The starting design is a 65-residue helical minibinder that rests its second and third helices against 5-carboxymethyl-2-hydroxymuconate isomerase from Methylophaga.

Target: MPHCIVEYSNTLLDRLSPAELLGTVHDVAEDSGLFVPAHIKSRAQGYDLFILDEKISDFIHVTVRLHQGRSVSQKQHLSSEILQAVSELVLGSVSITVEIVEMDSAAYTKQVFEDEAYGD

Starting binder: MEELLAKLTPEELERAYQAGKEFHAIVQENLGKIDPDTVEALGAFFRAFFLGYHRVKRAQRRAAQ

This is the structural model for those sequences.
């Protein structure tokens, strides 16, 4: 925790690598100082089917799911930094949105099984 | 690109970043006046520039910690 989820239209791939997009979002979350770096989990999903306004060709939507305890200012700054960094990577018609979602920490459960080659 | 940006002082790097953002905004607002091959080249430039900037900036922050 947190979870960074990047969704995008597959027609975007002609002008932006998913790896670069995902790495950018992951790095902004890490650089925010709001999280332990090892806890950040990021993933991306492309979509073949989507509907947007006729003037808009592509979309990128970023969701950051995080525990309670951050201020409105901290969350707004994070979303703004993500939006800025993502916007820099694209030219052309695209809708870019960023959403910060608080999870109920008491209802969140996790377990991590690490590769033994990296333990001790 | 990253190698060049890494040679800049922090102040120079931030000035370059602000100029890059201004140039990106101008290109984005004027895409209809630019041929597609040039748009593609500018897109590649912006990706190289901004990815390079952020990598150098991250390295500078880590060195200061």
């Amino acid at each position: 925790m947190p979870h960074c989820i990047v969704e995008y239209s597959n027609t975007l791939l002609d002008r932006l690598s998913p790896a670069e997009l995902l790495g950018t979002v992951h790095d902004v979350a890490e650089d925010s100082g709001l999280f332990v770096p090892a806890h950040i989990k990021s993933r991306a999903q492309g979509y073949d089917l989507f509907i947007l306004d006729e003037k808009i060709s592509d979309f990128i939507h970023v969701t950051v799911r995080l525990h309670q305890g951050r201020s409105v200012s901290q969350k707004q700054h994070l979303s703004s930094e993500i939006l800025q960094a993502v916007s820099e990577l694209v030219l052309g018609s695209v809708s870019i949105t960023v959403e910060i979602v608080e999870m109920d920490s008491a209802a969140y459960t996790k377990q991590v099984f690490e590769d033994e080659a990296y333990g001790d | 690109m990253e190698e060049l940006l890494a040679k800049l002082t922090p102040e120079e790097l931030e000035r370059a970043y602000q100029a890059g953002k201004e140039f990106h905004a101008i290109v984005q607002e004027n895409l209809g006046k630019i041929d597609p091959d040039t748009v593609e080249a500018l897109g590649a430039f912006f990706r190289a520039f901004f990815l390079g900037y952020h990598r150098v900036k991250r390295a500078q922050r880590r060195a200061a910690q």

Binder Val27, Gln28, Leu31 and Phe46 gather around Leu91 in a target loop, and His24 hydrogen-bonds to the backbone nearby. Binder Tyr17, Phe50 and His54 meet target Glu88, while Arg47 and Leu51 lie against target Leu89. Binder Arg58, Arg61 and Arg62 face an acidic helix bearing target Asp27, Glu30 and Asp31.

All structures and binding effects here are computed, not measured. Each trial substitutes residues in the current lead, initially the starting binder, and only improvements are carried forward.

In which direction does F50Y/L51I shift affinity for the target?

Prediction: Downward; affinity likely drops. Tyr50 still packs against target Glu88, and Ile51 against target Glu20 and Leu89. Elsewhere, binder Tyr17 gains a hydrogen bond to target Gln84, while His24 loses its bond to the backbone of target Ser87. The added hydroxyl or altered branching may disturb the fit.

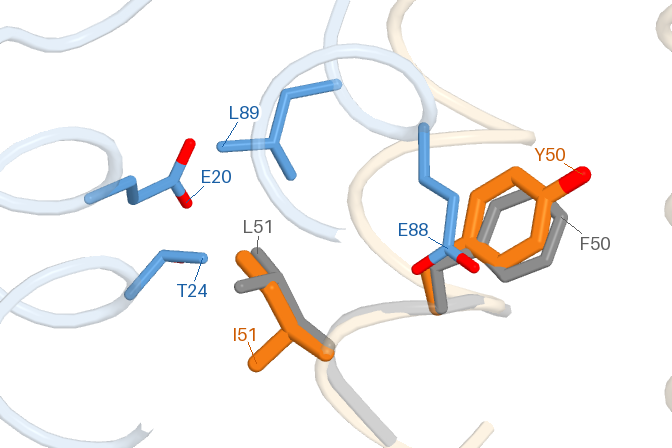
F50Y/L51I beside target Glu20, Thr24, Glu88 and Leu89, with old side chains gray, new ones orange and target residues blue. Throughout, dashed lines are the polar contacts of just the one model drawn; a bond that most other predictions lack is treated as absent in the text.

Is K21L/H24K bad news for binding?

Prediction: No, it is good news for modelled binding, and this variant becomes the current lead. Leu21 packs against target Glu88, which Lys21 only grazed. Lys24 keeps the histidine's hydrogen bonds to the backbone of target Ser87 and Val90, though it stops packing on Leu91. Lysine's charged amine may suit backbone carbonyls, but either substitution could supply the gain.

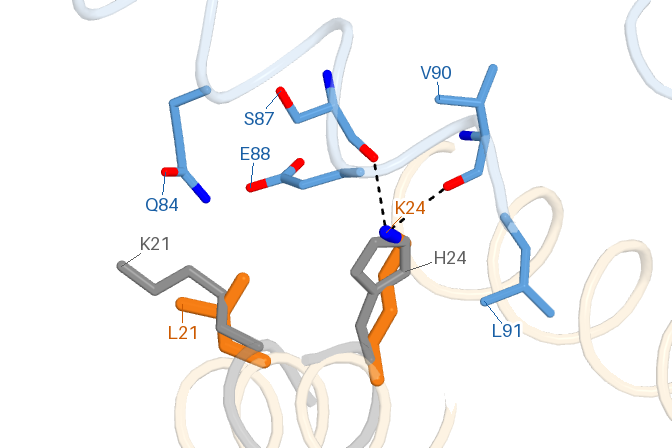
K21L/H24K near target Gln84, Ser87, Glu88, Val90 and Leu91.

Is Q28G/F46M/F50K/R58N worth making?

Prediction: Probably not; binding is expected to fall sharply. The variant cannot be placed reliably, so its contacts are unknown. It replaces side chains that held target Gly92, Leu91, Glu88, Asp27 and Asp31, plausibly weakening the whole interface at once.

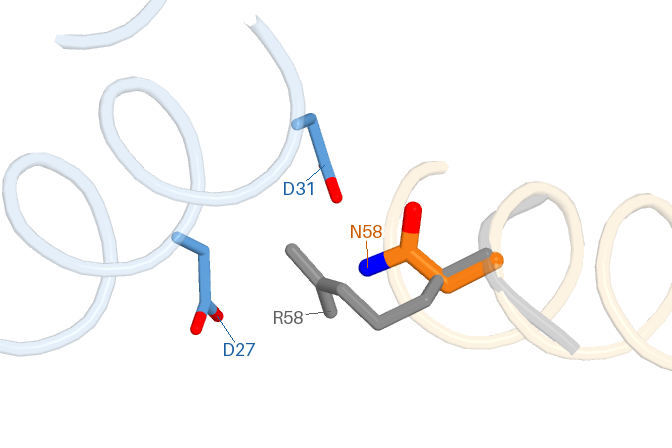
R58N near target Asp27 and Asp31, with the variant overlaid on the earlier design's pose.

Which way does Y17I/F46M/R47K/R58A move affinity?

Prediction: Downward, likely by a lot. Ile17 loses the tyrosine's hydrogen bond and packing with target Glu88, Met46 only brushes target Leu91, and Ala58 gives up the salt bridges to target Asp27 and Asp31. Lys47 trades packing on target Leu89 for a salt bridge to Glu20, apparently too little compensation.

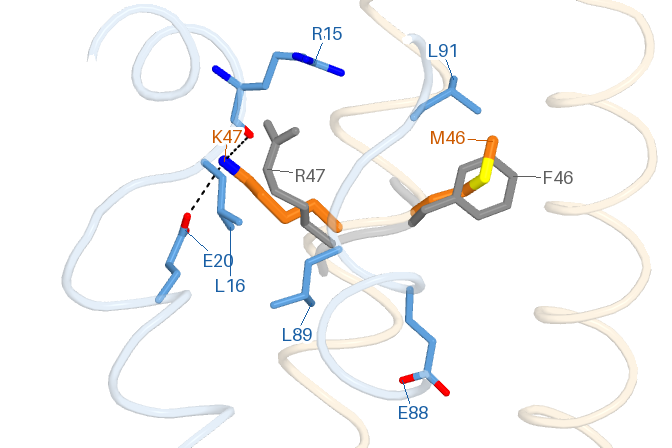
F46M and R47K near target Arg15, Leu16, Glu20, Glu88, Leu89 and Leu91.

Does R58Y/R62Y spell trouble for binding?

Prediction: Yes, weaker binding is expected. Tyr58 hydrogen-bonds to target Glu30 in place of the arginine's salt bridges to Asp27 and Asp31. Tyr62 loses the salt bridge to target Glu30 and finds no lasting partner. Neutral rings seem a poor substitute for positive charge on this acidic surface.

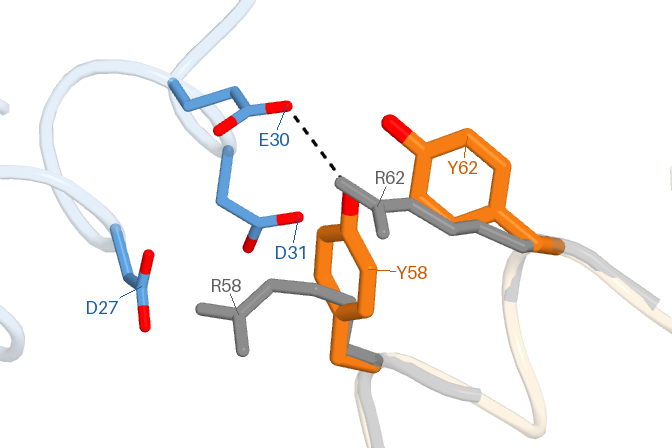
R58Y/R62Y facing target Asp27, Glu30 and Asp31.

Would L31M/F50R pay off?

Prediction: Probably not; a large loss of binding is computed. Met31 packs on target Leu91 as leucine did. Arg50 adds a salt bridge to target Glu88 and packing on Ala85 and Leu89, but binder His54 loses its hydrogen bond to Glu88. Confining a charge where a phenyl ring sat may cost more than the bridge returns.

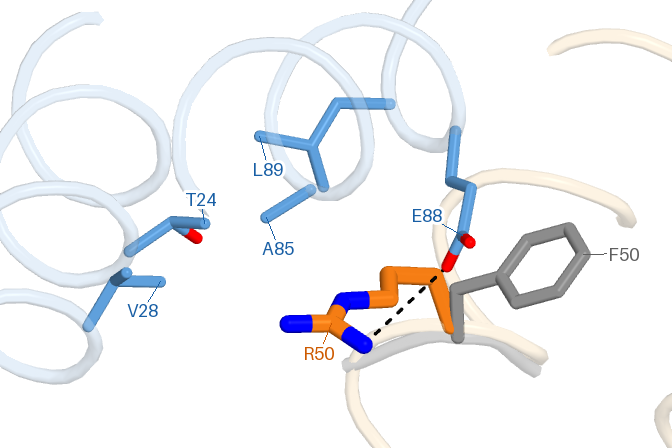
F50R among target Thr24, Val28, Ala85, Glu88 and Leu89.

Where does F46V/R58I take affinity?

Prediction: Downward; affinity likely drops steeply. Val46 hardly reaches target Leu91, against which phenylalanine packed. Ile58 lies against target Asp27 and Asp31 but cannot pair with their charges. Lost reach and lost charge could both contribute.

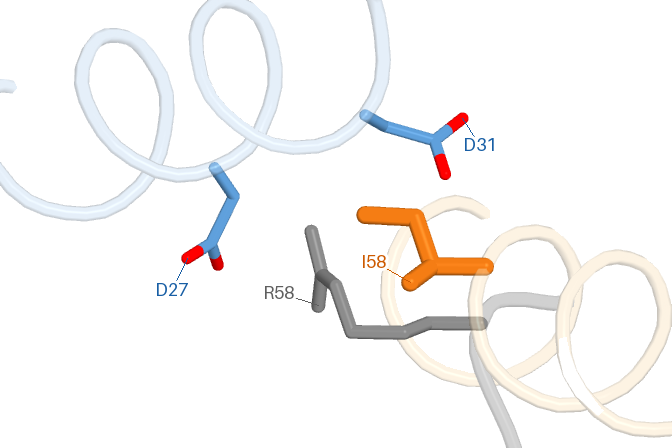
R58I beside target Asp27 and Asp31.

Is Q28L/R58Y bad for binding?

Prediction: Yes, very bad for modelled binding. Leu28 packs on target Leu91 but cannot make glutamine's hydrogen bond to the Gly92 backbone. Tyr58 again exchanges the aspartate salt bridges for a hydrogen bond to target Glu30. Binder Lys24 also swaps its packing on target Glu88 for a bond to that residue's backbone. The original polar pairings appear hard to replace.

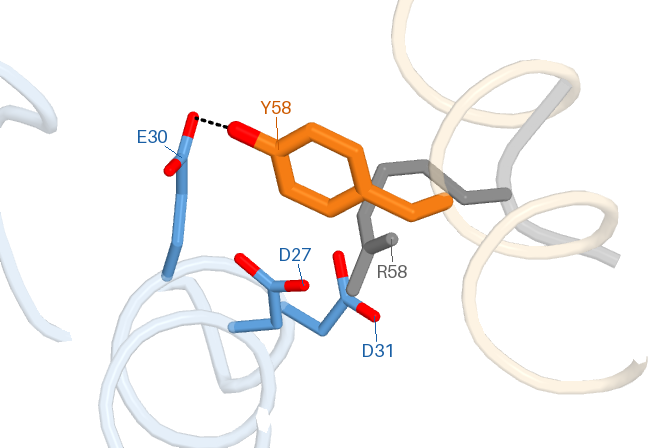
R58Y near target Asp27, Glu30 and Asp31.

Is P10D/R15E/G20A/Q60R worth a try?

Prediction: Probably, yes. A gain in binding is expected, and the current lead now carries these substitutions along with K21L/H24K. None of these binder positions touches the target consistently, before or after, so contacts do not explain the gain. Alanine favors a helix more than glycine does and may steady the second helix, but no substitution is tested alone.

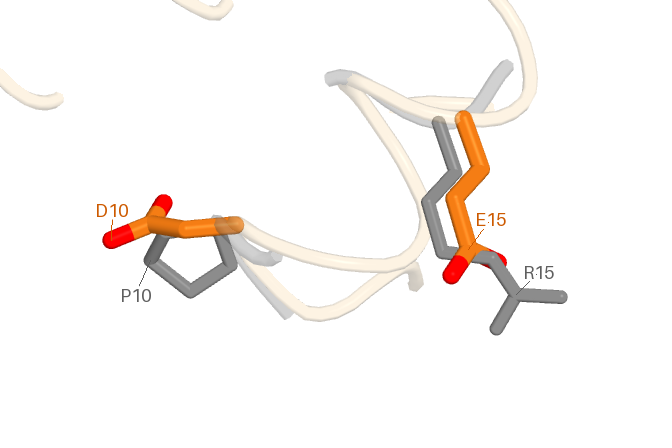
The binder's P10D and R15E, with no target residue close enough to draw.

In which direction does H54M/R58D push affinity?

Prediction: Downward, and likely far. Met54 packs against target Thr24 and Asp27 but forfeits histidine's hydrogen bond to Glu88. Asp58 puts a negative charge close to target Asp27 and Asp31, probably turning attraction into repulsion.

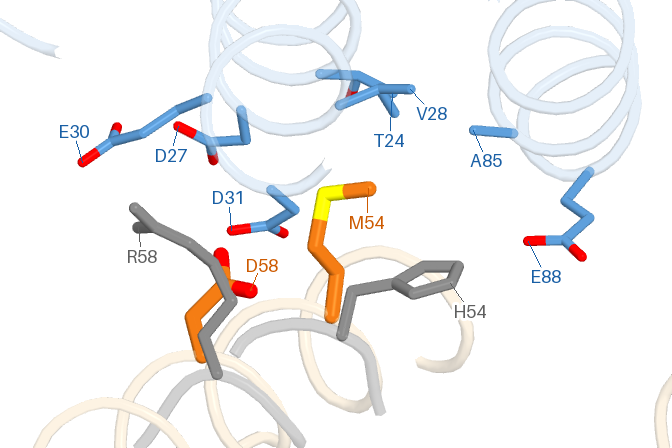
H54M/R58D near target Thr24, Asp27, Val28, Glu30, Asp31, Ala85 and Glu88.

Is Y17N/L31V unwelcome news for binding?

Prediction: Yes, binding is expected to weaken. Asn17 loses tyrosine's hydrogen bond and packing with target Glu88. Val31 keeps contact with target Gly92 but lets go of Leu91, which binder Val39 now packs against. Both replacements may simply be too short.

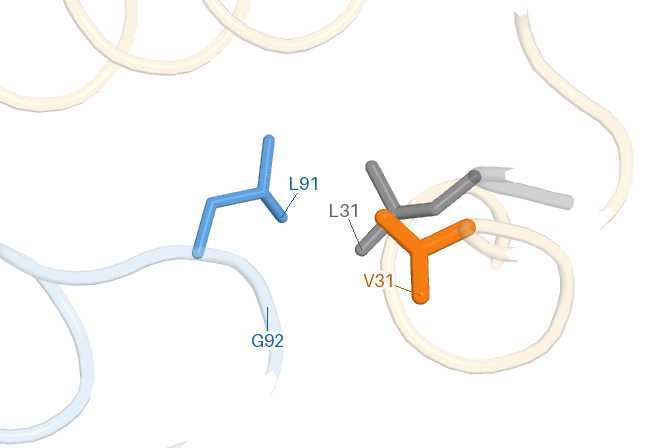
L31V beside target Leu91 and Gly92.

Is L21W/K24G/F46L/R47K worthwhile?

Prediction: Probably not; computed binding falls greatly. No dependable binding arrangement emerges, so any explanation rests on the old contacts. Glycine cannot replace Lys24's hydrogen bonds to the backbone of target Ser87 and Val90. The binder also gives up Phe46, which met target Leu91, and Arg47, which engaged target Arg15, Leu16 and Leu89.

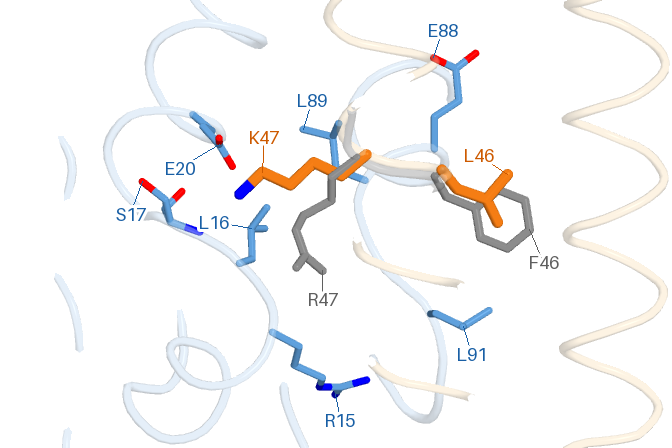
F46L and R47K, overlaid on the earlier design's pose, near target Arg15, Leu16, Ser17, Glu20, Glu88, Leu89 and Leu91.

How does Q28L/L31F/F46L/R62D shift affinity?

Prediction: Downward; a large drop is likely. Leu28 and Leu46 still pack on target Leu91, but Phe31 touches only Gly92, and Gln28's hydrogen bond to the target backbone is gone. Asp62 loses the salt bridge to target Glu30. Hydrophobic character alone does not seem enough around this loop, although the charge reversal may share the blame.

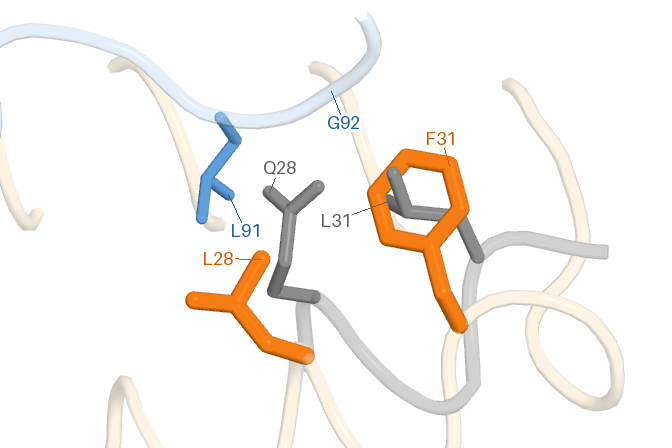
Q28L and L31F around target Leu91 and Gly92.

Does Y17F/L21Y/V39E/F50A harm binding?

Prediction: Yes, modelled binding suffers badly. Phe17 still packs on target Glu88 but lacks the hydroxyl that bonded to it, and Ala50 offers it a much smaller surface. Tyr21 loses leucine's light contact, while Glu39 brings a charge near hydrophobic target Leu91. Binder Arg47 trades packing on target Leu89 for a salt bridge to Glu20. Any of these could contribute.

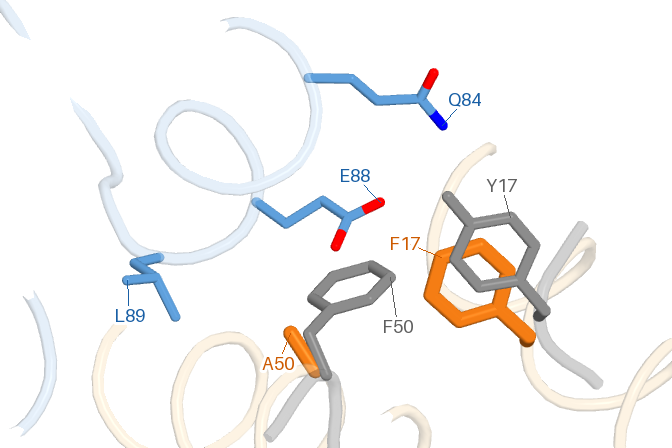
Y17F and F50A near target Gln84, Glu88 and Leu89.

Is there anything to gain from L21T/R58Y?

Prediction: Probably not; much weaker binding is expected. Thr21 loses leucine's glancing contact with target Gln84 and Glu88. Tyr58 packs across target Asp27, Glu30 and Asp31 and hydrogen-bonds to Glu30, yet forms no salt bridge. This again suggests that charge matters more here than coverage, though Thr21 may also cost helix stability.

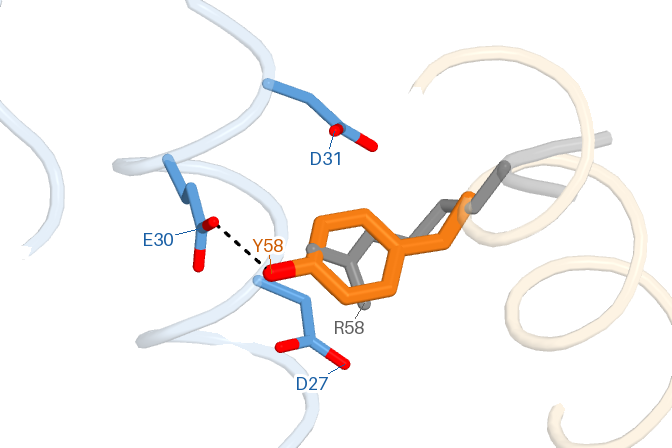
R58Y against target Asp27, Glu30 and Asp31.

Which way does L21F/L31T/G43M/R62V send affinity?

Prediction: Downward, likely by a wide margin. Met43 adds packing on target Arg15 and Leu91, which glycine could not offer, but binder Arg47 loses contact with target Leu16. Thr31 only skims target Leu91 and Gly92, Phe21 scarcely touches target Gln84, and Val62 drops the salt bridge to target Glu30. The losses seem to outweigh the new packing.

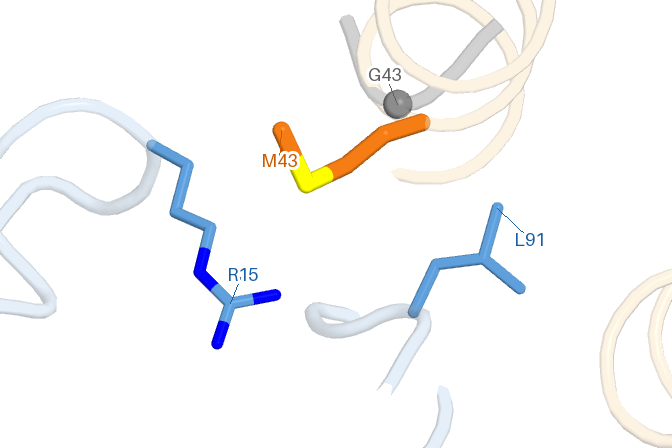
G43M near target Arg15 and Leu91.

The best design overall carries P10D/R15E/G20A/K21L/H24K/Q60R. It is predicted to bind far better than the starting design, through a confidently modelled interface.

Final binder: MEELLAKLTDEELEEAYQAALEFKAIVQENLGKIDPDTVEALGAFFRAFFLGYHRVKRARRRAAQ

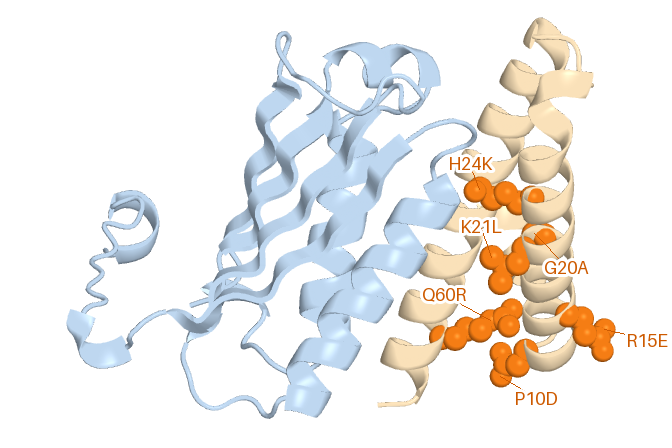
The final complex, with the target pale blue, the binder pale orange and side chains that differ from the start shown as orange spheres.

The predictions favor a binder that matches each part of this surface, though substitutions always came in groups, so individual roles are inferred. At the loop holding target Leu91 and Gly92, they favor hydrophobic packing from binder Val27, Leu31 and Phe46, with hydrogen bonds to the target backbone from Lys24 and Gln28. Around target Glu88 and Leu89, they favor hydrogen-bonding rings at binder positions 17 and 54, nonpolar Phe50 and Leu51, and Leu21 at the edge, with Arg47 reaching across to target Arg15 and Leu16. Opposite target Asp27, Glu30 and Asp31, they favor positive charge from binder Arg58, Arg61 and Arg62.

The predictions argue against neutral or acidic residues at binder positions 58 and 62, smaller side chains at 17 and 46, and giving up an established hydrogen bond for extra packing. Positions away from the interface, meanwhile, can offer modelled gains without disturbing these contacts.